Mutational analysis of a minibinder against Protochlamydia 8-oxo-dGTP diphosphatase

A phenylalanine on a loop of Protochlamydia 8-oxo-dGTP diphosphatase marks the site studied here, where it meets a cluster of side chains from a 63-residue, three-helix minibinder. All structures and effects are computed, and none is measured by experiment.

Target sequence: MRKMSEFFKNRPNDFFSNLRVVICFIEYKDTILFLQRSKSLIAPLKWAIPGGKVEKEESNFAALKREIFEELALKIDNREKINLINNVFVRHAFADYELILYRWITYEKPAITLNSNEHVNFIWSPFLKILNLDLIEGQLEAFKLVYENDYSFIRDYGRQ

Starting binder: MTREEVKELIKEFFNQLPDLPKEETVRLFKKKLGEDGDLTEEELEEIYDEAYEEYVEEYREQQ

Here is the predicted structure of the unmutated complex.
Amino acid sequence: MRKMSEFFKNRPNDFFSNLRVVICFIEYKDTILFLQRSKSLIAPLKWAIPGGKVEKEESNFAALKREIFEELALKIDNREKINLINNVFVRHAFADYELILYRWITYEKPAITLNSNEHVNFIWSPFLKILNLDLIEGQLEAFKLVYENDYSFIRDYGRQ
Amino acid sequence: MTREEVKELIKEFFNQLPDLPKEETVRLFKKKLGEDGDLTEEELEEIYDEAYEEYVEEYREQQ
């Protein structure tokens, strides 16, 4: 049986890693943007939320802006519409890292231009169809964490 | 913990953070193992390389 990753909202006492990863759930109406990894990469052809590693001299939000521009050719302004939802601590057996979860609600559908060396496709997936995607491990759990506790999001789409 | 068990955990980690460089992955695993582990950083680097080769080969076999 494969071990599952553990997600903590509070840093465990024995959590040693300084590794930080940012990802951003980019929404348009009731859909979320997913990117399909190139066949030439580790985890080939799997689907992932846009994002990446925070570099040593970089803030979380600066890393988010850089990664989104590199992957999608989208510029994020510094406006309030991009929300930090959670910093969570992820543990997989012998490896720990911090995952920083952003949500960007768009009111006009962004024009997506992929970096074809990294990603070969994209999809705007309805929430109910996310389980149909072959996701990078842990990202379904991240989605559930972000959306489980968002009363504003649920109410806006009439989910009752 | 056996060398083979560590290798399998690294392969599972590839599915979670596939873009993490080798040296950072080794450091993460070393920190957890280093308190009581028998594996040196050099041995973890070797295990990483084996895990990567096996991961790539297993993907190719699925095609």
């Amino acid at each position: 049986m494969r071990k599952m990753s553990e997600f903590f909202k509070n840093r465990p006492n024995d959590f040693f890693s300084n590794l930080r990863v940012v990802i951003c759930f980019i929404e348009y109406k009731d859909t979320i943007l997913f990117l399909q990894r190139s066949k030439s990469l580790i985890a080939p052809l799997k689907w992932a939320i846009p994002g990446g590693k925070v570099e040593k001299e970089e803030s979380n939000f600066a890393a988010l802006k850089r990664e989104i521009f590199e992957e999608l050719a989208l510029k994020i302004d510094n406006r309030e519409k991009i929300n930090l939802i959670n910093n969570v601590f992820v543990r997989h057996a012998f490896a720990d890292y911090e995952l920083i979860l952003y949500r960007w609600i768009t009111y006009e559908k962004p024009a997506i231009t992929l970096n074809s060396n990294e990603h070969v496709n994209f999809i705007w997936s309805p929430f109910l169809k996310i389980l149909n995607l072959d996701l990078i491990e842990g990202q379904l759990e991240a989605f559930k964490l972000v959306y489980e506790n968002d009363y504003s999001f649920i109410r806006d789409y009439g989910r009752q | 913990m056996t060398r083979e068990e560590v290798k399998e955990l690294i392969k599972e980690f590839f599915n979670q953070l596939p873009d993490l460089p080798k040296e950072e992955t080794v450091r993460l695993f070393k920190k957890k193992l280093g308190e009581d582990g028998d594996l040196t950083e050099e041995e973890l680097e070797e295990i990483y390389d084996e895990a990567y080769e096996e991961y790539v080969e297993e993907y190719r076999e699925q095609q």

That phenylalanine, target F94, lies against the binder's N-terminus and helix 2. Helix 1 runs past target A93, A95, Y97 and E137, the loop after it meets target R37, and helix 3 covers target I42, A43 and P44. Each round mutates the running best, initially the starting binder, and is compared with it.

Round 1. P18→L + L20→M alters the binder's loop, where P18 rests against target R37, I42, A43 and I136, and L20 against target L19 and K53. The predicted effect is a large reduction in binding, and the pair is discarded. No reliable pose emerges, so contacts cannot explain the loss, and the two mutations are not separated.

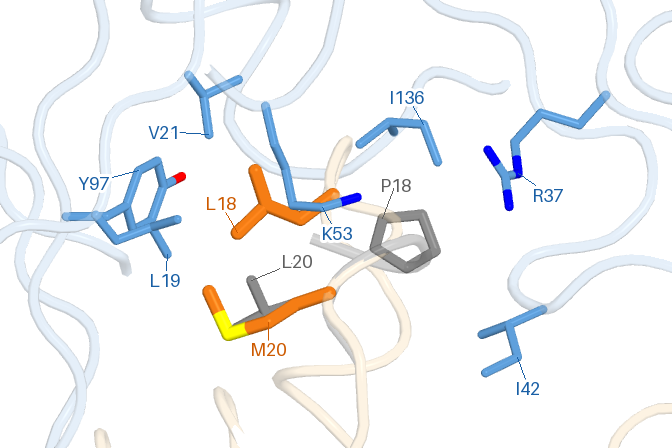
P18→L + L20→M laid onto the earlier pose, with old side chains gray, new ones orange and target residues, including L19, R37, I42 and K53, blue. The close-ups each come from a single predicted structure, whose polar contacts are dashed; some don't hold up in repeat predictions, and the text doesn't count them.

Round 2. P18→T changes only the proline lying against target R37, I42, A43 and I136. Predicted affinity declines steeply, and P18 stays. The variant cannot be placed with confidence. Threonine is close to proline in size, which suggests that the ring's shape or its restraint of the backbone matters.

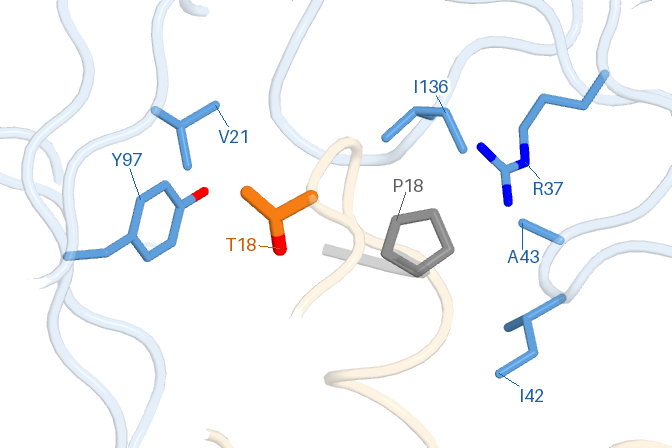
P18→T laid onto the earlier pose, near target R37, I42, A43 and I136.

Round 3. P18→W + R60→E puts a large aromatic at the same loop position and reverses a helix 3 charge that has no steady target contact. The variant is predicted to perform far worse than the running best and is dropped. Its pose is again uncertain. Losing the proline is probably sufficient, given round 2, although R60→E is not tested alone.

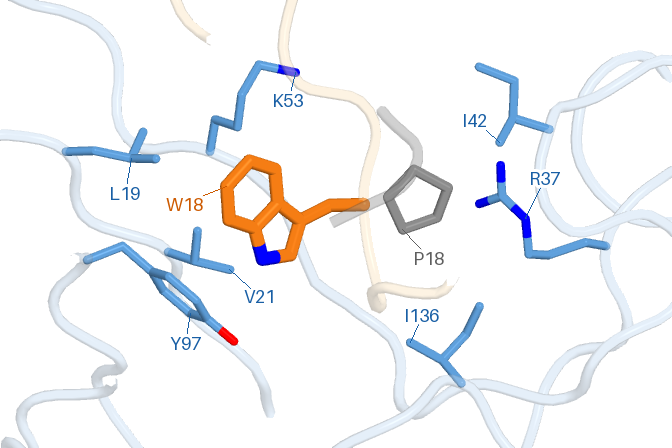
P18→W laid onto the earlier pose, near target V21, R37, I42 and I136.

Round 4. V56→M lengthens a helix 3 side chain that makes no consistent contact with the target. With it, the binder is predicted to bind much more tightly, and the variant becomes the running best. M56 packs against target L41 and P44. The longer, flexible methionine apparently reaches a nonpolar patch that valine cannot, and it also tends to suit a helix better.

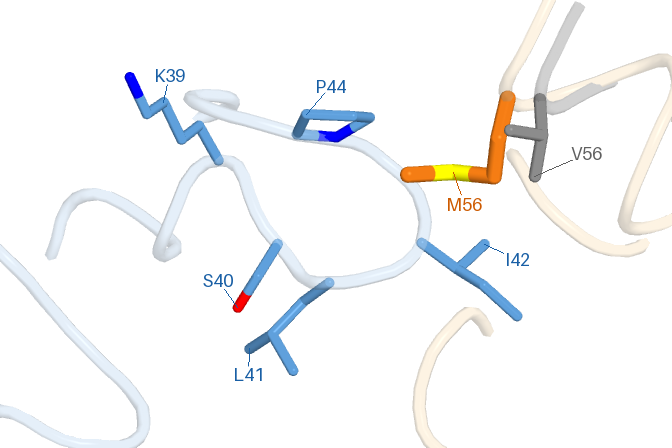
V56→M beside target L41, I42 and P44.

Round 5. N15→D + M56→S changes a helix 1 residue whose backbone hydrogen-bonds to that of target E137, along with the methionine on target L41 and P44. The modelled complex is far less stable, and neither mutation is kept. D15 retains the backbone bond and adds a salt bridge to target R2, while S56 makes no lasting contact. Uncovering the nonpolar patch is the likely cost, in line with round 4, but the share of D15 is unknown.

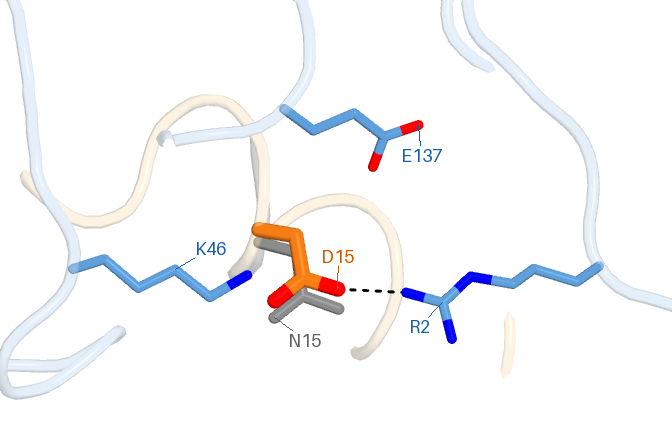
N15→D with target R2, K46 and E137.

Round 6. L28→M replaces a helix 2 leucine that only grazes target S17 and F94 in the running best. Predicted binding is about the same, and L28 stays. M28 rests on target A95, but exchanging nonpolar side chains of similar size seems to add little.

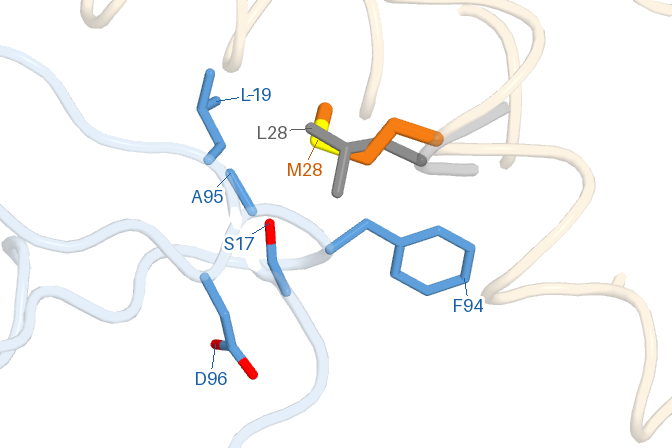
L28→M near target S17, F94 and A95.

Round 7. L28→G removes the same side chain, with its light touch on target S17 and F94. The computed effect is reduced binding, and the mutation is dropped. G28 only brushes target F94, while binder F13 gains contact with target H92. Glycine may destabilize helix 2 or leave a gap that leucine and methionine both fill.

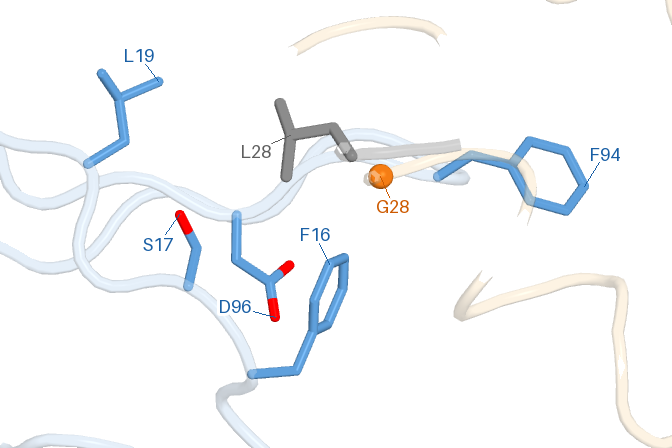
L28→G near target S17, L19 and F94.

Round 8. Y55→D replaces a helix 3 tyrosine that covers target I42 and A43 and hydrogen-bonds to the A43 backbone. Predicted affinity falls far below that of the running best, so Y55 stays. D55 scarcely reaches either residue, and binder M56 loses target L41, although binder Y59 gains target L45. A short, negatively charged side chain probably suits this nonpolar loop poorly.

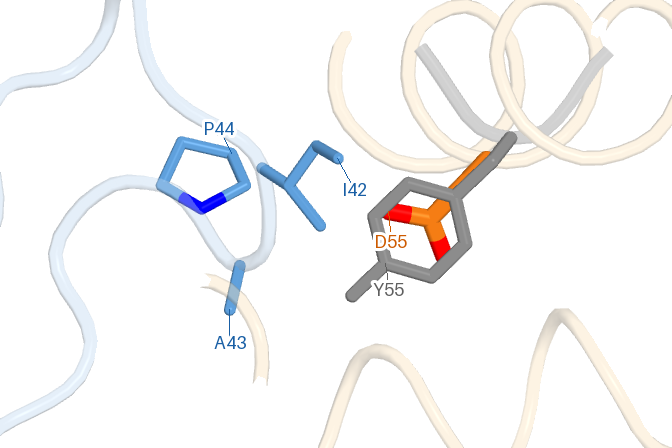
Y55→D facing target I42, A43 and P44.

Round 9. K31→P + Y55→K changes the same tyrosine and a helix 2 lysine that touches target F16 and hydrogen-bonds to its backbone. The variant is predicted to perform on par with the running best and is not adopted. P31 still touches target F16, but K55 has no steady partner. Binder L20 and M56 lose packing, while binder F13, L17 and L28 gain target H92, V21 and L19, respectively. These gains may offset the losses, or lysine may be better tolerated at position 55 than aspartate.

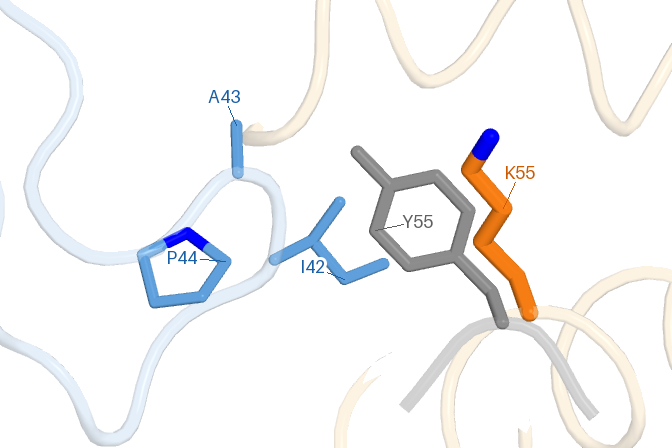
Y55→K facing target I42, A43 and P44.

Round 10. M1→L + Q16→Y changes the N-terminal residue on target F94 and a helix 1 glutamine that hydrogen-bonds to target S5 and Y97 and lies against H92 and Y97. The binder is expected to bind about as tightly, and the running best stands. L1 keeps the contact with target F94. Y16 bonds to target S5 and packs against S5, H92 and E137 but loses Y97, plausibly an even trade.

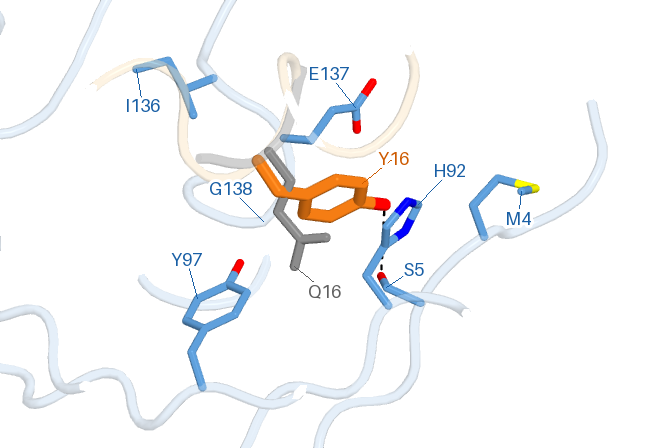
Q16→Y among target S5, H92, Y97 and E137.

Round 11. F13→L shrinks a helix 1 side chain that sits on target A95. Following this mutation, the modelled complex is more stable, and the variant becomes the running best. L13 still meets target A95, the backbone of binder E12 now hydrogen-bonds to target H92, and binder Y59 reaches target L45. The smaller residue may let helix 1 settle more closely against the target.

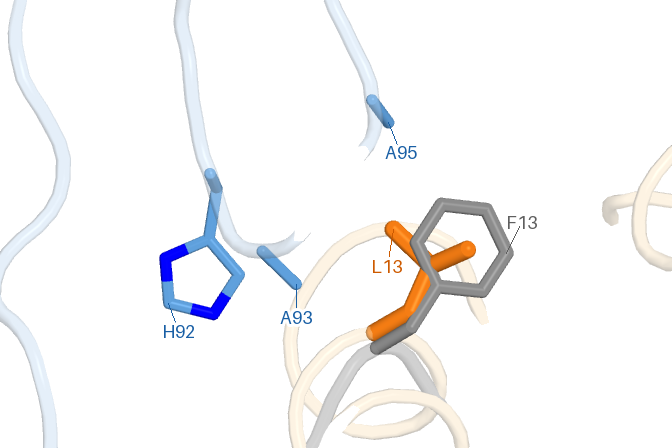
F13→L beside target H92, A93 and A95.

Round 12. F14→R puts a charge in place of the helix 1 ring that contacts target I42. It is predicted to make binding much worse and is discarded. R14 still touches target I42, but binder M56 loses target P44 and gains I42, binder Y59 loses target L45, and binder K32 approaches the like-charged target R91. Arginine is probably a poor substitute for a nonpolar ring here, with effects that spread to helix 3.

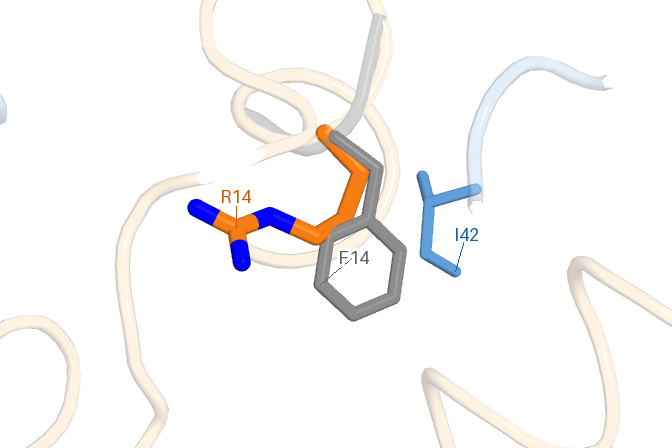
F14→R against target I42.

Round 13. L28→M is applied to the current running best, in which the leucine contacts target F94 and A95. It does essentially nothing to predicted binding and is not kept. M28 lies against target L19 and A95, and binder K32 sits near the positive charge of target R91. One nonpolar contact seems simply to replace another.

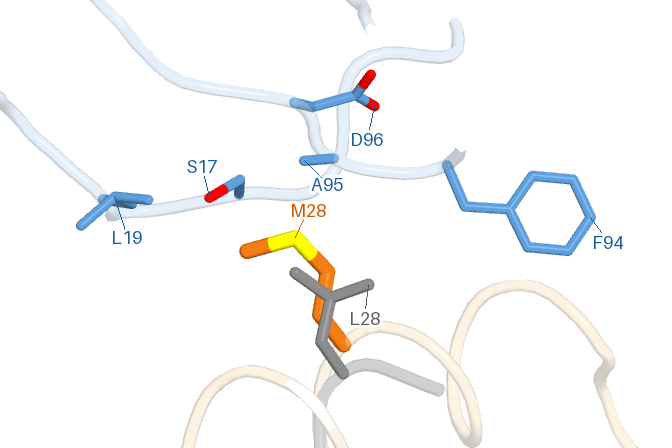
L28→M near target L19, F94 and A95.

Round 14. F14→I exchanges the ring on target I42 for a smaller, branched hydrocarbon. Predicted affinity declines sharply, and F14 stays. I14 still contacts target I42, and binder N15 loses its packing against target E137, changes that hardly explain so large a drop. Taken with round 12, the result suggests that the ring's size and shape matter beyond its hydrophobicity.

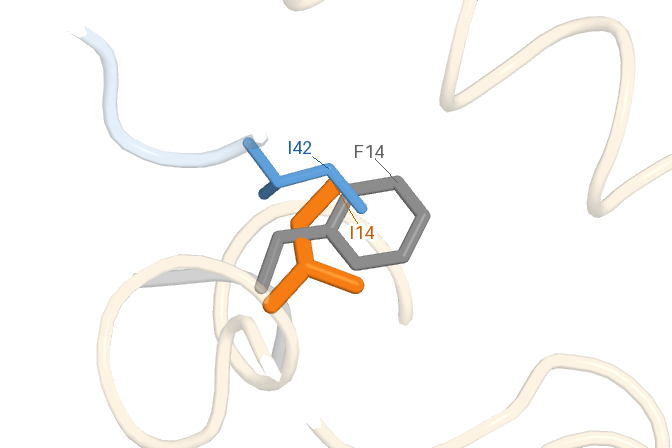
F14→I against target I42.

Round 15. K32→W replaces a helix 2 lysine lying along target F94. The variant is predicted to perform worse than the running best and is dropped. W32 touches target F16 as well as F94, but helix 1 gives up contacts: L9 with target A93, Q16 with target E137, and the E12 backbone bond to target H92. The bulky indole may gain its local contact by shifting the rest of the binder.

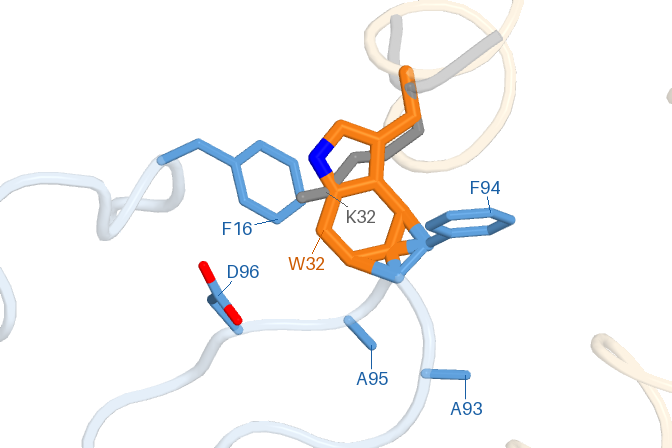
K32→W near target F16, A93 and F94.

Round 16. E12→S + Y52→K changes the helix 1 glutamate whose backbone bonds to target H92 and a helix 3 tyrosine on target I42. With both, the binder is predicted to bind about as tightly, and neither is carried forward from this round. S12 keeps the backbone bond and adds a side-chain hydrogen bond to target H92, while K52 still touches target I42, presumably through its methylene groups. The mutations could each be neutral or could cancel.

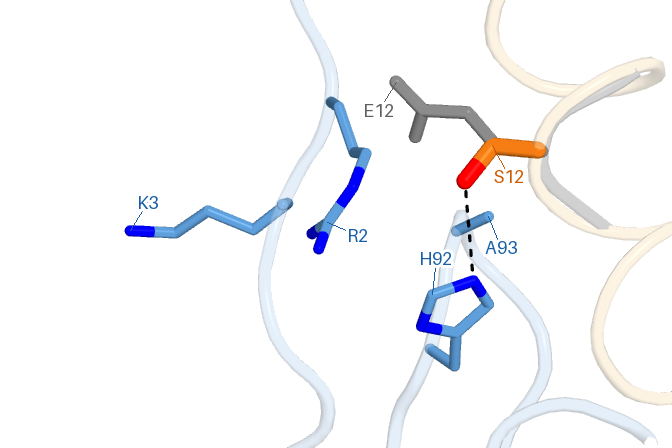
E12→S near target K3, H92 and A93.

Round 17. L28→M + Q62→R changes the leucine on target F94 and A95 and a glutamine at the end of helix 3 that has no regular target contact. The modelled complex is about equally stable, leaving the running best unchanged. As in round 13, M28 meets target L19 and A95, and binder K32 nears target R91. R62 finds no steady partner, which probably explains why it adds nothing evident.

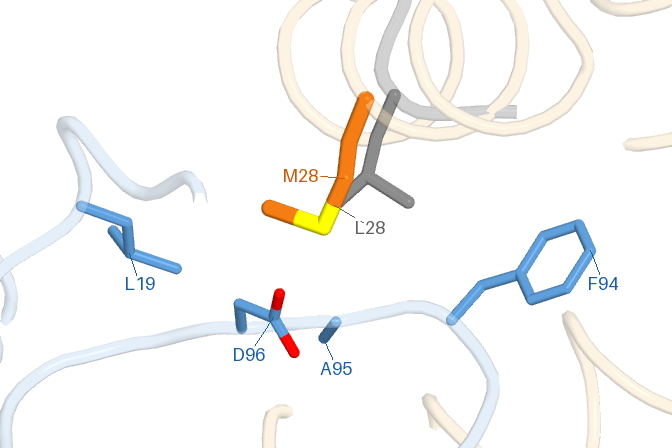
L28→M beside target L19, F94, A95 and D96.

Round 18. P18→H places an imidazole at the loop position that contacts target R37, I42, A43 and I136. It makes predicted binding far worse and is rejected. No dependable pose is obtained. Aliphatic, small polar and aromatic replacements share this result, pointing to a need for proline's compact, rigid geometry.

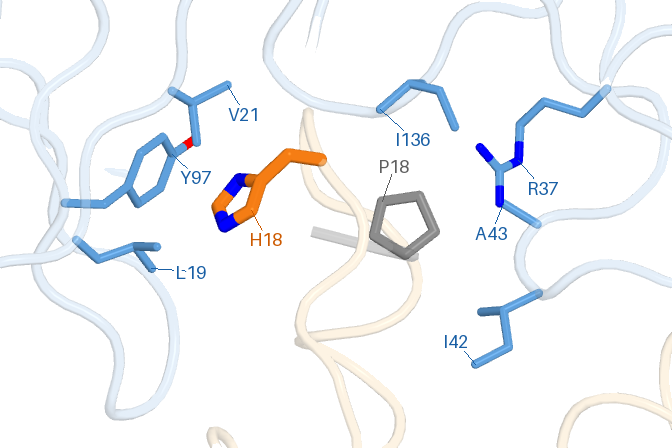
P18→H laid onto the earlier pose, near target R37, I42, A43 and I136.

Round 19. E12→S + Q16→A shortens two helix 1 residues. E12 bonds through its backbone to target H92, and Q16 hydrogen-bonds to target S5 and Y97 while touching H92, Y97 and E137. The predicted effect is improved binding, and the pair is adopted. S12 adds a side-chain bond to target H92 and touches target K3, while A16 keeps target H92 and E137 without the glutamine's hydrogen bonds. Binder L13 gains target H92, and binder N15 loses packing against target E137. Smaller side chains may allow a closer fit around the histidine, although neither mutation is isolated.

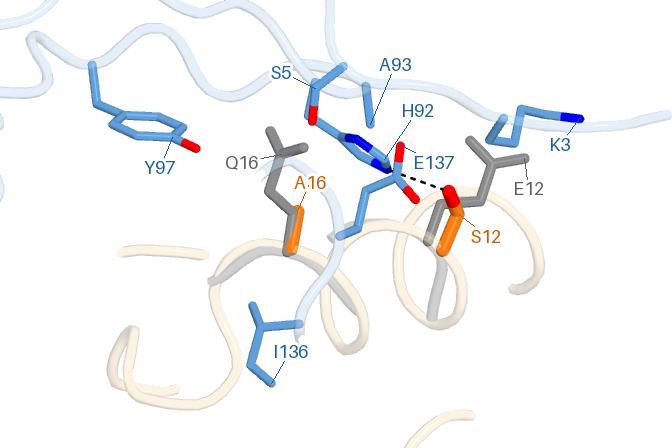
E12→S + Q16→A among target K3, S5, H92, Y97 and E137.

The best design overall carries E12→S + F13→L + Q16→A + V56→M. It is predicted to bind far better than the starting binder, with a confidently modelled interface.

Final binder: MTREEVKELIKSLFNALPDLPKEETVRLFKKKLGEDGDLTEEELEEIYDEAYEEYMEEYREQQ

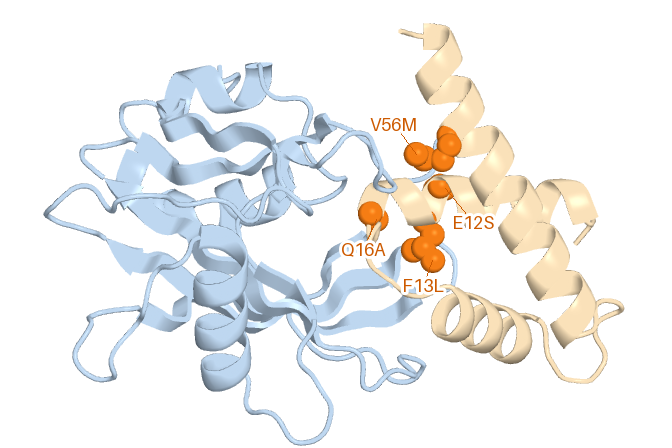
The final complex, with the target pale blue, the binder pale orange and side chains that differ from the start as orange spheres.

For this target, the predictions favor a binder with proline at position 18, set against target R37, I42, A43 and I136, and phenylalanine at 14, on target I42. On helix 3 they favor a long nonpolar side chain such as methionine at 56 to reach target L41 and P44. Tyrosine suits position 55, although lysine is tolerated alongside K31→P. Near target H92 and A95 they favor smaller residues: leucine at 13, and serine at 12 together with alanine at 16. Position 28 accepts leucine or methionine. The final model also surrounds target F94 with binder M1, L9, F29, K32 and L33, and pairs binder D19 and E24 with target R37 and K53, though most of these contacts go untested.

The predictions argue against replacing P18, and against arginine or isoleucine at 14, aspartate at 55, glycine at 28, tryptophan at 32 and probably a short polar residue at 56. They favor added bulk where it reaches an uncovered nonpolar patch and leaves the existing contacts intact.